The target is a VOC domain-containing protein, and the binder is a minibinder of 65 residues.

Target sequence: MSGRVVHFEIPVDDGDRARSFYKEAFGWQVQQMPEMSYTLVTTGPSGQQGPAEPGFINGGLLPRRDGPAAAPLVVVEVESIDVALERVAELGGATVLGKQPVGAMGFTAYLRDTEGNVVGLWESAAG

Starting binder sequence: NSKKIDVSGMDREELMKMIRKEIKALKQVFGGRVTNEQLYDFFLESYEGLTEEDKKELRKLIEEV

Folding the sequences together gives this model.
């Protein structure tokens, strides 16, 4: 079980405005995806294997209405979303949005912790 | 959104420039959490109107970038 934070998501209302804001404020690199609904974001030097140095994570911007959370969230990598969500329920949390595929790359889900925060989960496709 | 983007009418050179940027970003954000074959499948699911020549170039770009 990984348990590492591997991604973040920031909900946005105006994608152009948000991309400009983060690019100008912090120098983030932004790439709007083909469906135009998601923007991939790198926050530091990155290459074919992700971050090229320790100390930061990469993430995404998505329309607020397309995701389950009103606020920025972290995404935790797990070996199995099903197992993680069962454990979350045992610990007093709840499922907000169950396991869904992200193309052929993997799966996402969203939980609410005991503090009321939404946290994302990522499971890589078997391979 | 599961709707494919139709690129059959797009200039091939412009299409491949766009896709190269998208591959770069996907690798930078997902890194080792995805394989090249999974990226290839992602693009096939995302676009319609790719010719067989386009698919060969896509595989090459994924290896290259």
């Amino acid at each position: 079980m990984s348990g590492r934070v591997v991604h973040f998501e920031i909900p946005v209302d105006d994608g152009d405005r948000a991309r400009s804001f983060y690019k100008e404020a912090f120098g983030w690199q932004v790439q709007q995806m083909p469906e135009m609904s998601y923007t991939l974001v790198t926050t530091g030097p990155s290459g074919q294997q992700g971050p090229a140095e320790p100390g930061f994570i990469n993430g995404g911007l998505l329309p607020r209405r397309d995701g389950p959370a009103a606020a920025p969230l972290v995404v935790v990598e797990v070996e199995s979303i099903d197992v993680a969500l069962e454990r979350v329920a045992e610990l007093g949390g709840a499922t907000v949005l169950g396991k869904q595929p992200v193309g052929a790359m993997g799966f996402t889900a969203y939980l609410r912790d005991t503090e009321g925060n939404v946290v994302g989960l990522w499971e890589s496709a078997a391979g | 959104n599961s709707k494919k983007i139709d690129v059959s009418g797009m200039d091939r050179e412009e299409l491949m420039k766009m896709i190269r940027k998208e591959i770069k970003a996907l690798k930078q954000v997902f890194g080792g959490r995805v394989t090249n074959e999974q990226l290839y499948d992602f693009f096939l699911e995302s676009y319609e109107g790719l010719t067989e020549e386009d698919k060969k170039e896509l595989r090459k770009l994924i290896e290259e970038v």

The site on the target has a hydrophobic patch made of the strand residues Met33, Leu40, Met105 and Trp122. It also takes in a short helix carrying Glu35, a loop from Ser46 to Pro51, and the loop residues Asn58, Gly103 and Ala104. All structures and outcomes here are predictions, with no experimental measurement behind them. Each variant is made from the best design so far, called the reference, and compared with it.

Q: What happens with isoleucine in place of the binder's Val29 and leucine in place of Gly31?

A: Val29, in helix 1, rests on the target's Leu40 and Asn58, while the loop residue Gly31 grazes target residues Gln48 to Gly50. The variant is far inferior by the score. No reliable pose emerges, so contacts cannot explain the result or separate the two changes.

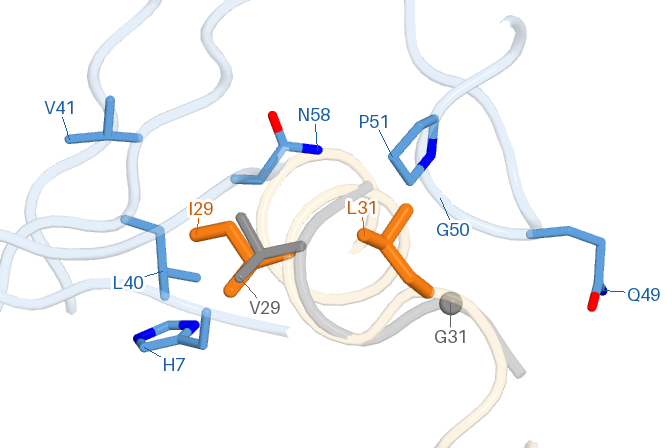
Isoleucine in place of Val29 and leucine in place of Gly31 are overlaid on the earlier pose near the target's Leu40, Gln49 and Asn58, with old side chains gray, new ones orange and target residues blue. Throughout, dashed lines are the polar contacts of just the one model drawn; only those that persist from model to model count as bonds in the text.

Q: What about arginine in place of Lys27 and isoleucine in place of Gly31?

A: Lys27, in helix 1, leans on the target's Gln48, in the loop that Gly31 skims. The pair comes out far behind in the prediction. Again the binder cannot be placed with confidence. Both variants so far enlarge position 31, which suggests crowding without proving it.

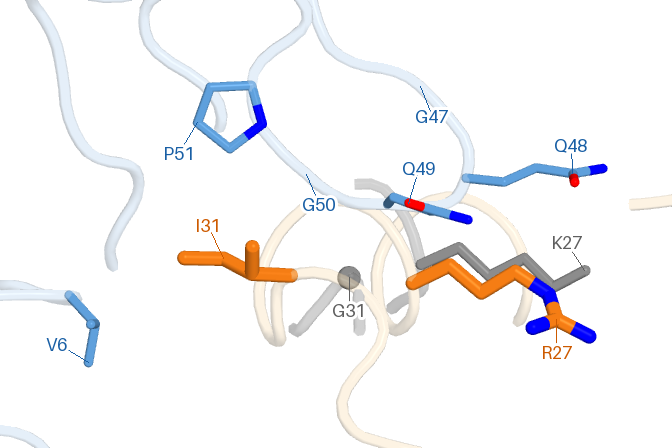
Arginine in place of Lys27 and isoleucine in place of Gly31 appear with target residues Gly47 to Pro51.

Q: How does asparagine fare in place of Gln38?

A: Gln38, in helix 2, lies against the target's Ala104 and Met105. The modelled interface improves, and this variant becomes the reference. Asn38 keeps the Met105 contact and forms a hydrogen bond to the backbone of Ala104. Being one methylene shorter probably puts its amide at a better distance for that bond.

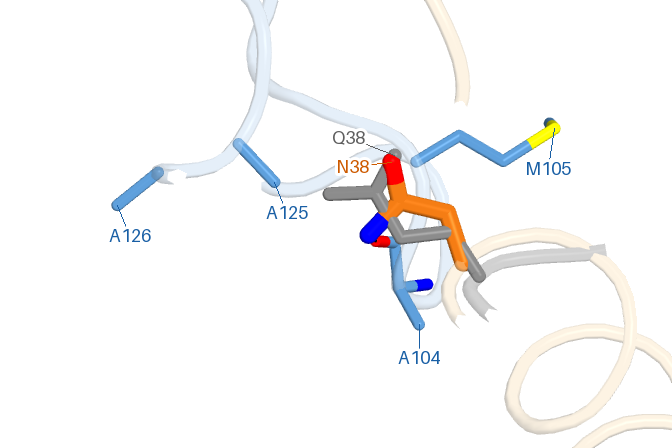
Asparagine in place of Gln38 is shown with the target's Ala104 and Met105.

Q: What follows from phenylalanine in place of Lys27 and alanine in place of Phe42?

A: Lys27 touches the target's Gln48, and Phe42, in helix 2, sits against the target's Glu35, Met36 and Met105. The predicted effect is strongly negative. Phe27 still meets Gln48, but Ala42 only brushes the target's Ala104 and Met105. Losing an aromatic ring among methionines is the likelier cause, though neither change is tested alone.

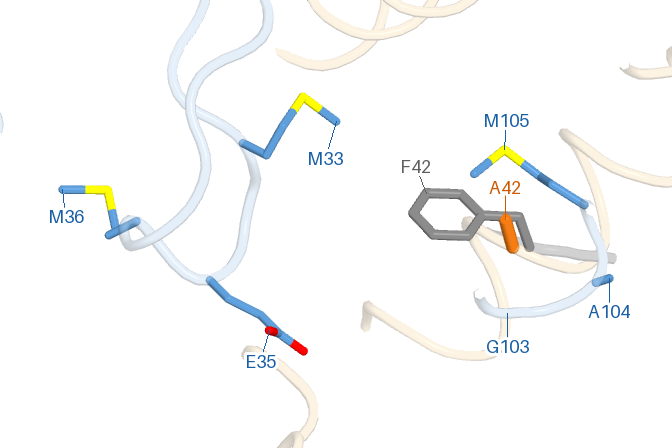
Alanine in place of Phe42 is shown with the target's Glu35, Met36 and Met105.

Q: What does leucine do in place of Glu22?

A: Glu22, in helix 1, contacts the target's Met33 and lies near its Glu35, another negative charge. The variant underperforms in silico. Leu22 hardly reaches Met33, and the binder's Gln28 loses its hydrogen bond to the target's Ser46 backbone. These losses seem to outweigh any relief of charge repulsion.

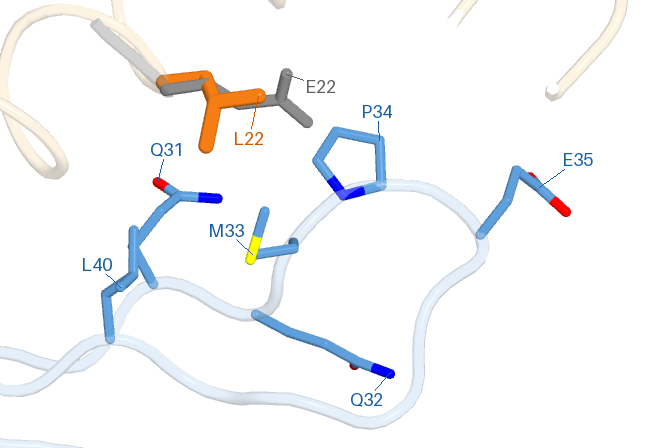
Leucine in place of Glu22 appears with the target's Met33, Pro34 and Glu35.

Q: And alanine in place of Gly31?

A: Gly31 makes only glancing contact with target residues Gln48 to Gly50. The prediction is essentially level, and the reference keeps glycine. Ala31 settles against the target's Gln49, while the binder's Arg33 loses a hydrogen bond to the target's Val6 backbone. There appears to be room for a methyl group, but no net benefit.

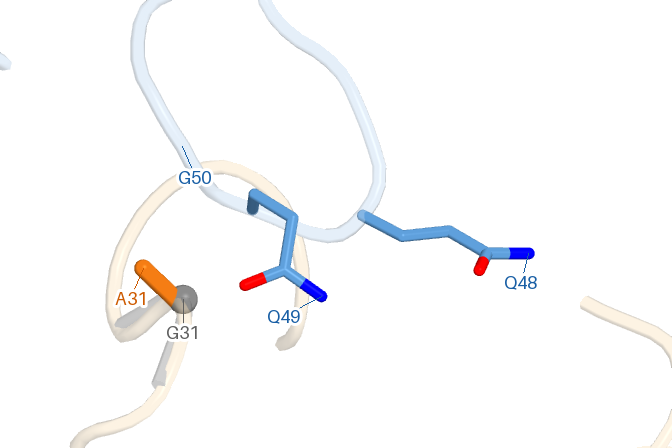
Alanine in place of Gly31 is drawn with the target's Gln48, Gln49 and Gly50.

Q: What comes of threonine in place of both Lys27 and Phe42?

A: Lys27 rests on the target's Gln48, and Phe42 on its Glu35, Met36 and Met105. The modelled interface deteriorates. Thr27 merely skims the Gln48 loop. Thr42 touches the target's Gly103 and Met105 and hydrogen-bonds to its Ala104 backbone. That bond may be a poor trade for the ring's broad packing, although the change at position 27 could also contribute.

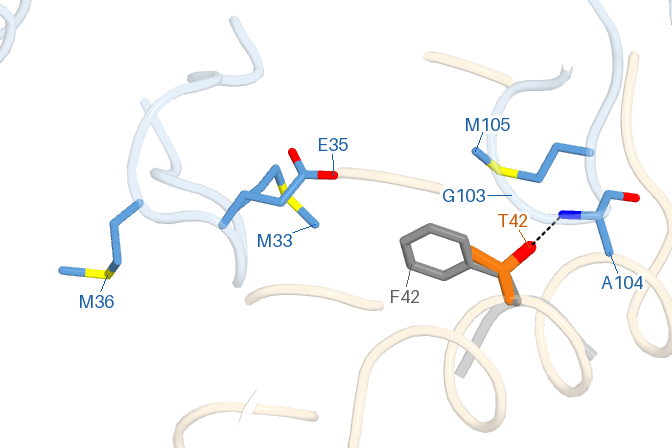
Threonine in place of Phe42 is shown with the target's Gly103, Ala104 and Met105.

Q: How do arginine in place of Gln28 and phenylalanine in place of Arg33 compare?

A: Gln28, in helix 1, lies on the target's Thr42, Ser46 and Gly47 and hydrogen-bonds to the Ser46 backbone. Arg33, in the following loop, contacts the target's Val6 and Glu77 and bonds to the Val6 backbone. The variant is much inferior by the score. Arg28 bonds to the target's Gln29 instead, and Phe33 adds contact with its Trp122. Both original side-chain hydrogen bonds disappear, a plausible cost that cannot be divided between the changes.

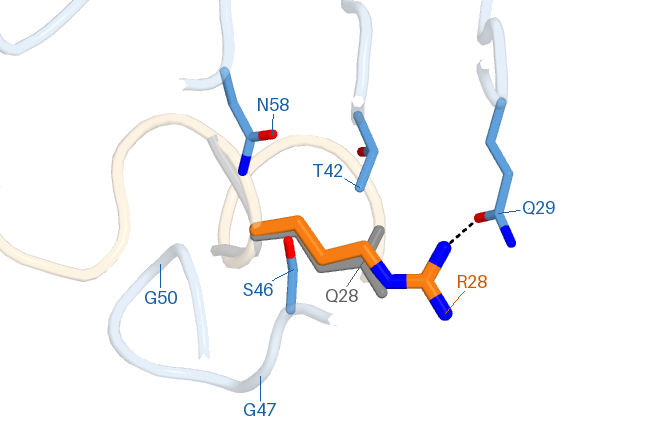
Arginine in place of Gln28 appears with the target's Gln29, Thr42 and Ser46.

Q: What is the effect of phenylalanine in place of Val34?

A: Val34, in the loop before helix 2, touches the target's Met105. The predicted effect is negative. Phe34 meets the same methionine and finds no new partner. The binder's Arg33 loses its bond to the target's Val6, but that also happens harmlessly with Ala31, so the contacts leave the result unexplained.

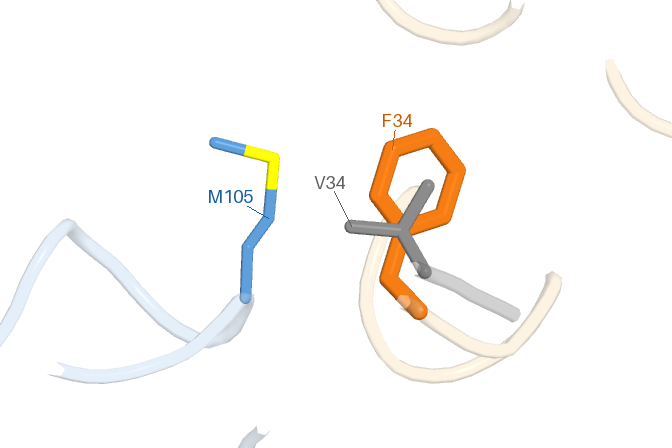
Phenylalanine in place of Val34 is drawn with the target's Met105.

Q: What about serine in place of Val29 and asparagine in place of Gly31?

A: Val29 sits on the target's Leu40 and Asn58, and Gly31 just reaches its Gln48 loop. The pair underperforms badly in silico. Ser29 retains only Leu40, while Asn31 presses on the target's Gln49 and Gly50 and bonds to the Gly50 backbone. A hydroxyl probably suits Leu40 less well than valine does, and bulk at position 31 may add to the cost.

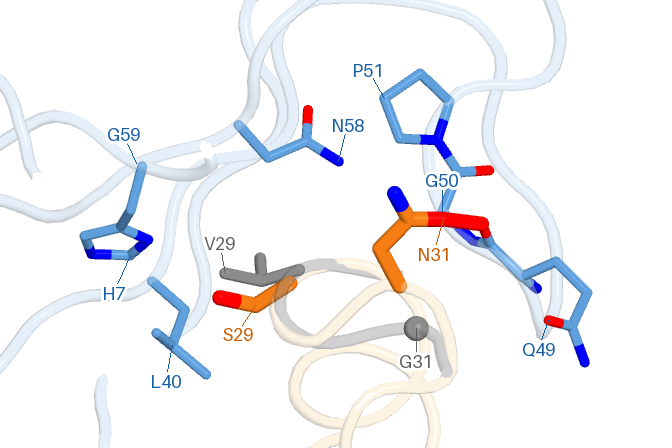
Serine in place of Val29 and asparagine in place of Gly31 appear with the target's Leu40, Gly50 and Asn58.

Q: What happens with isoleucine in place of Ser2 and lysine in place of Tyr47?

A: Both are loop positions: Ser2 has no lasting target contact, and Tyr47 hydrogen-bonds to the target's Glu35. The variant comes out ahead in the prediction, and both changes join Asn38 in the reference. Ile2 reaches the target's Gly103, and Lys47 forms a salt bridge with Glu35. The binder also gains a backbone-to-backbone bond from its Lys3 to Glu35, and its Arg33 and Glu45 now touch the target's Trp122 and Gly103, respectively, though its Ile5 and Phe42 lose some contact. Charge pairing and better anchoring of the N-terminus may both help.

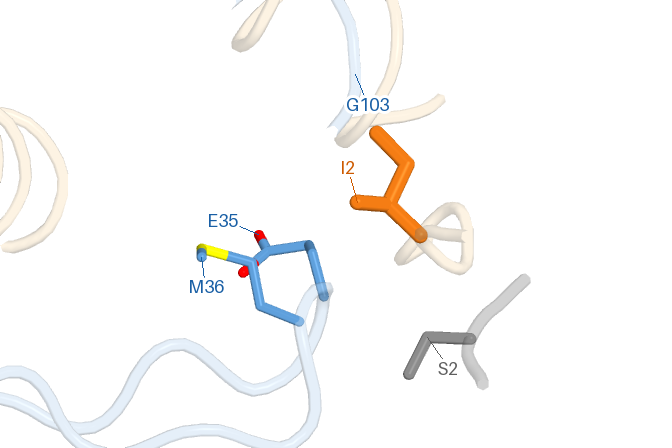
Isoleucine in place of Ser2 is shown with the target's Glu35, Met36 and Gly103, the old binder overlaid on the new pose.

Q: What follows from serine in place of Ile2 and histidine in place of Gln28?

A: Ile2 touches the target's Gly103, and Gln28 bonds to its Ser46 backbone. The result is inferior by the score. Ser2 has no stable partner, and His28 stays against Ser46 without the hydrogen bond. The recently gained contacts of the binder's Arg33 and Glu45 also vanish. Either change could be responsible.

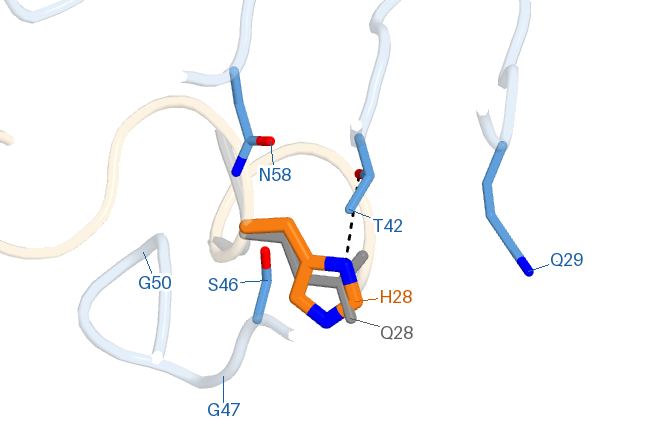
Histidine in place of Gln28 appears with the target's Thr42, Ser46 and Gly47.

Q: How does methionine fare in place of Asn38?

A: Asn38 hydrogen-bonds to the backbone of the target's Ala104. The modelled interface deteriorates. Met38 spreads over the target's Ala104, Met105 and Ala125, but its side chain cannot donate a hydrogen bond. A well-placed polar group seems to matter more here than extra packing.

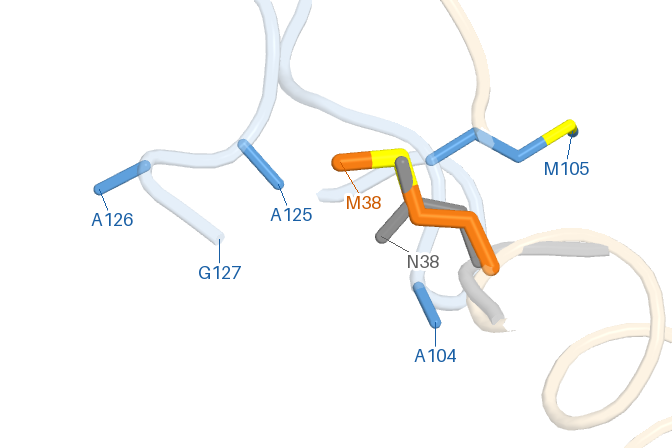
Methionine in place of Asn38 is drawn with the target's Ala104, Met105 and Ala125.

Q: What does leucine do in place of Gln28?

A: Gln28 lies along the target's Ser46 and Gly47, bonding through its side chain to the Ser46 backbone and through its own backbone to the target's Asn58. The variant falls far behind in the prediction. Leu28 keeps the packing and the Asn58 bond and touches the target's Thr42, but loses the Ser46 bond. As a lone change, this points to the amide as the important feature, consistent with the arginine and histidine variants.

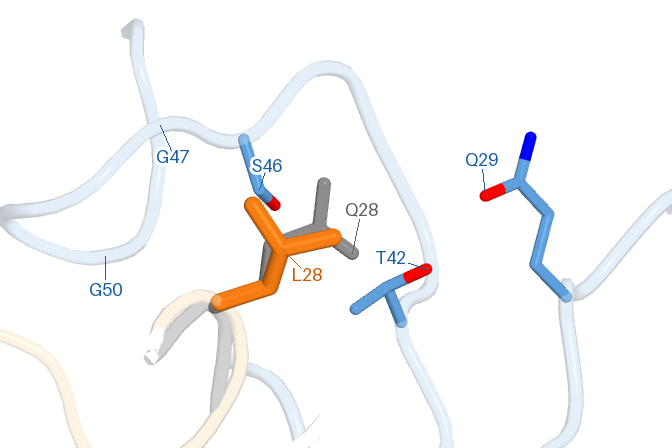
Leucine in place of Gln28 is shown with the target's Thr42, Ser46 and Gly47.

Q: And glycine in place of Asn38?

A: Asn38 links helix 2 to the target's Ala104 backbone. The predicted effect is negative. Gly38 scarcely meets Ala104 or its neighbour Met105, and the binder's Phe30 and Glu45 lose contacts too. As with methionine, the missing hydrogen bond is a likely cause, and glycine may also loosen the helix.

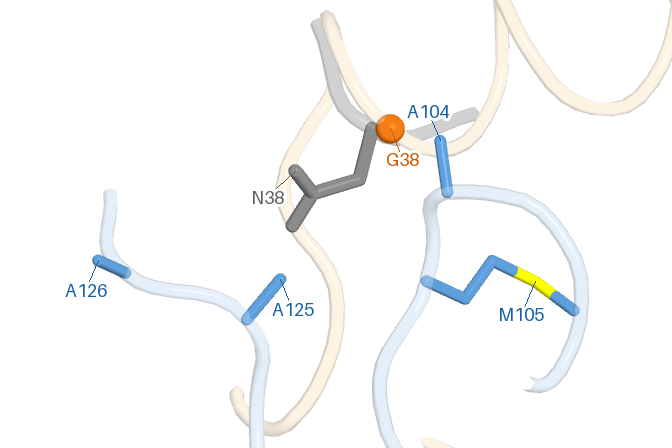
Glycine in place of Asn38 appears with the target's Ala104 and Met105.

Q: What comes of tyrosine in place of Leu26?

A: Leu26, in helix 1, nestles among the target's Met33, Leu40 and Met105. The variant underperforms in silico. Tyr26 keeps those partners and hydrogen-bonds to the target's Glu35, but the binder loses the Lys47 salt bridge, the Asn38 hydrogen bond and Phe42's contact with Met33. The larger ring probably displaces its neighbours, and its hydroxyl may compete for Glu35.

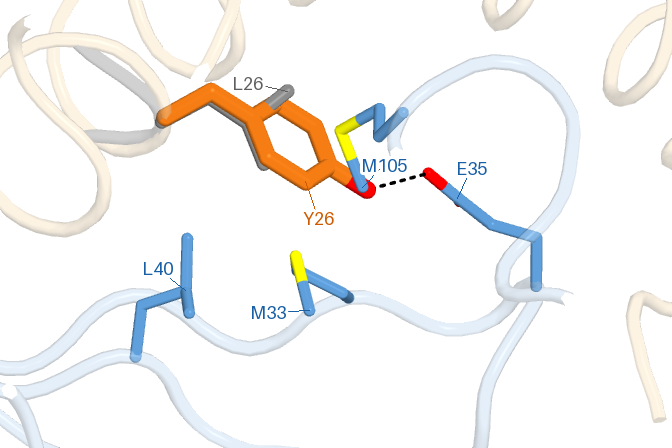
Tyrosine in place of Leu26 is drawn with the target's Met33, Glu35, Leu40 and Met105.

Q: How do alanine in place of Arg33 and methionine in place of Glu64 compare?

A: Arg33 stretches across the target's Val6, Glu77 and Trp122, while Glu64, in helix 3, grazes its Gln48. The pair is inferior by the score. Ala33 retains only a bond from its backbone to the target's Ser124, and Met64 remains marginal. Lost packing at position 33 is the more plausible cause, though it is not isolated.

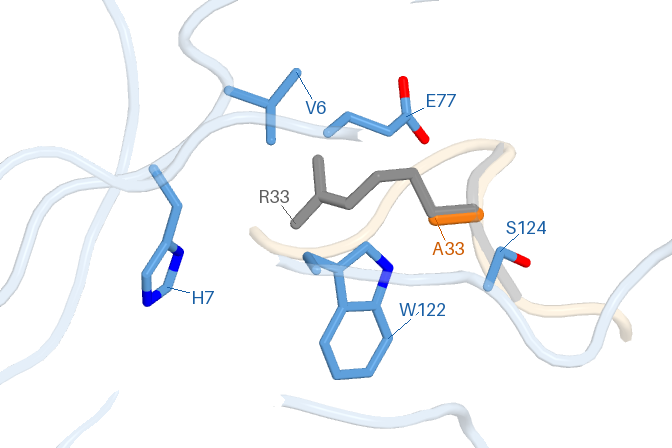
Alanine in place of Arg33 appears with the target's Val6, Glu77, Trp122 and Ser124.

Q: What is the effect of glutamine in place of Gly31?

A: Gly31 lightly brushes target residues Gln48 to Gly50. The modelled interface deteriorates sharply. The new glutamine lies against the target's Gly50 and Pro51, and the backbone of the binder's Glu64 gains a bond to Gln48. These added contacts do not explain the drop, but limited room beside the loop would fit every variant at this position.

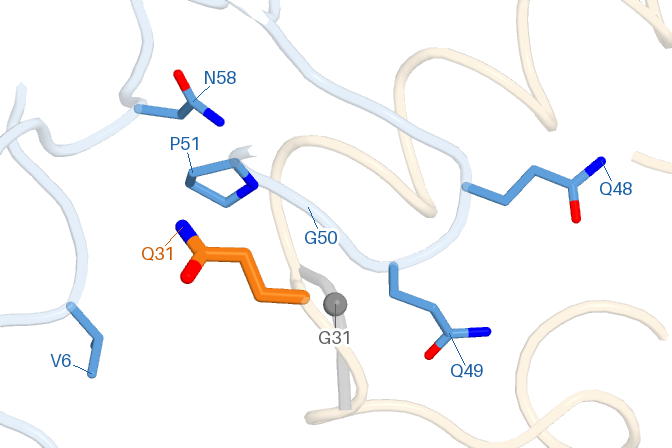
Glutamine in place of Gly31 is shown with target residues Gln48 to Pro51.

Q: What does lysine do in place of Gly9?

A: Gly9 sits in a binder loop with no persistent target contact. The prediction is about unchanged, and the reference stands. Lys9 finds no regular partner either, presumably because it lies outside the interface.

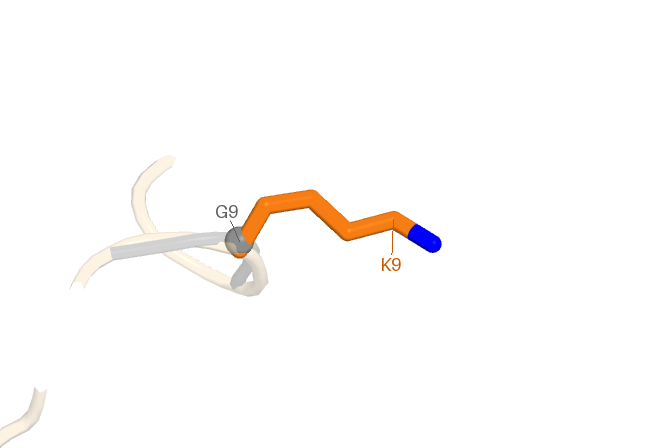
Lysine in place of Gly9 is shown with no target residue near enough to draw.

Q: Which design is best overall?

A: It is the one with isoleucine in place of Ser2, asparagine in place of Gln38 and lysine in place of Tyr47. It is far superior to the starting design by the score, and its interface is predicted with confidence.

Final binder sequence: NIKKIDVSGMDREELMKMIRKEIKALKQVFGGRVTNENLYDFFLESKEGLTEEDKKELRKLIEEV

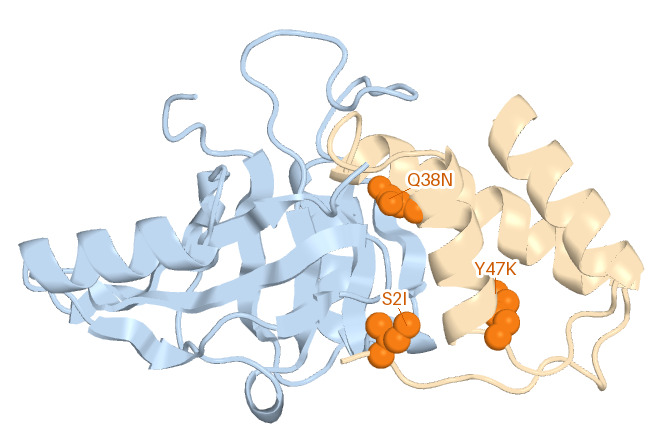
The final complex shows the target in pale blue and the binder in pale orange, with side chains that differ from the start as orange spheres.

Q: What does this target want from a binder?

A: The predictions favor a hydrophobic centre in which the binder's Leu26, Val29, Phe30, Val34 and Phe42 cover the target's Met33, Leu40, Met105 and Trp122. Around it, they favor amides that reach the target's backbone: glutamine at binder position 28 for Ser46, and asparagine at 38 for Ala104. Lysine at 47, facing the target's Glu35, and isoleucine at 2, on its Gly103, are favored as a pair. The binder's Glu22 and probably its Arg33 are worth keeping.

The predictions disfavor aromatic rings at binder positions 26 and 34, removal of the amides at 28 and 38, and side chains larger than alanine at 31. Small residues at 42 and serine at 29 also look costly, though only paired changes support this. A new contact seldom makes up for disturbing an established hydrogen bond or a snug hydrophobic fit.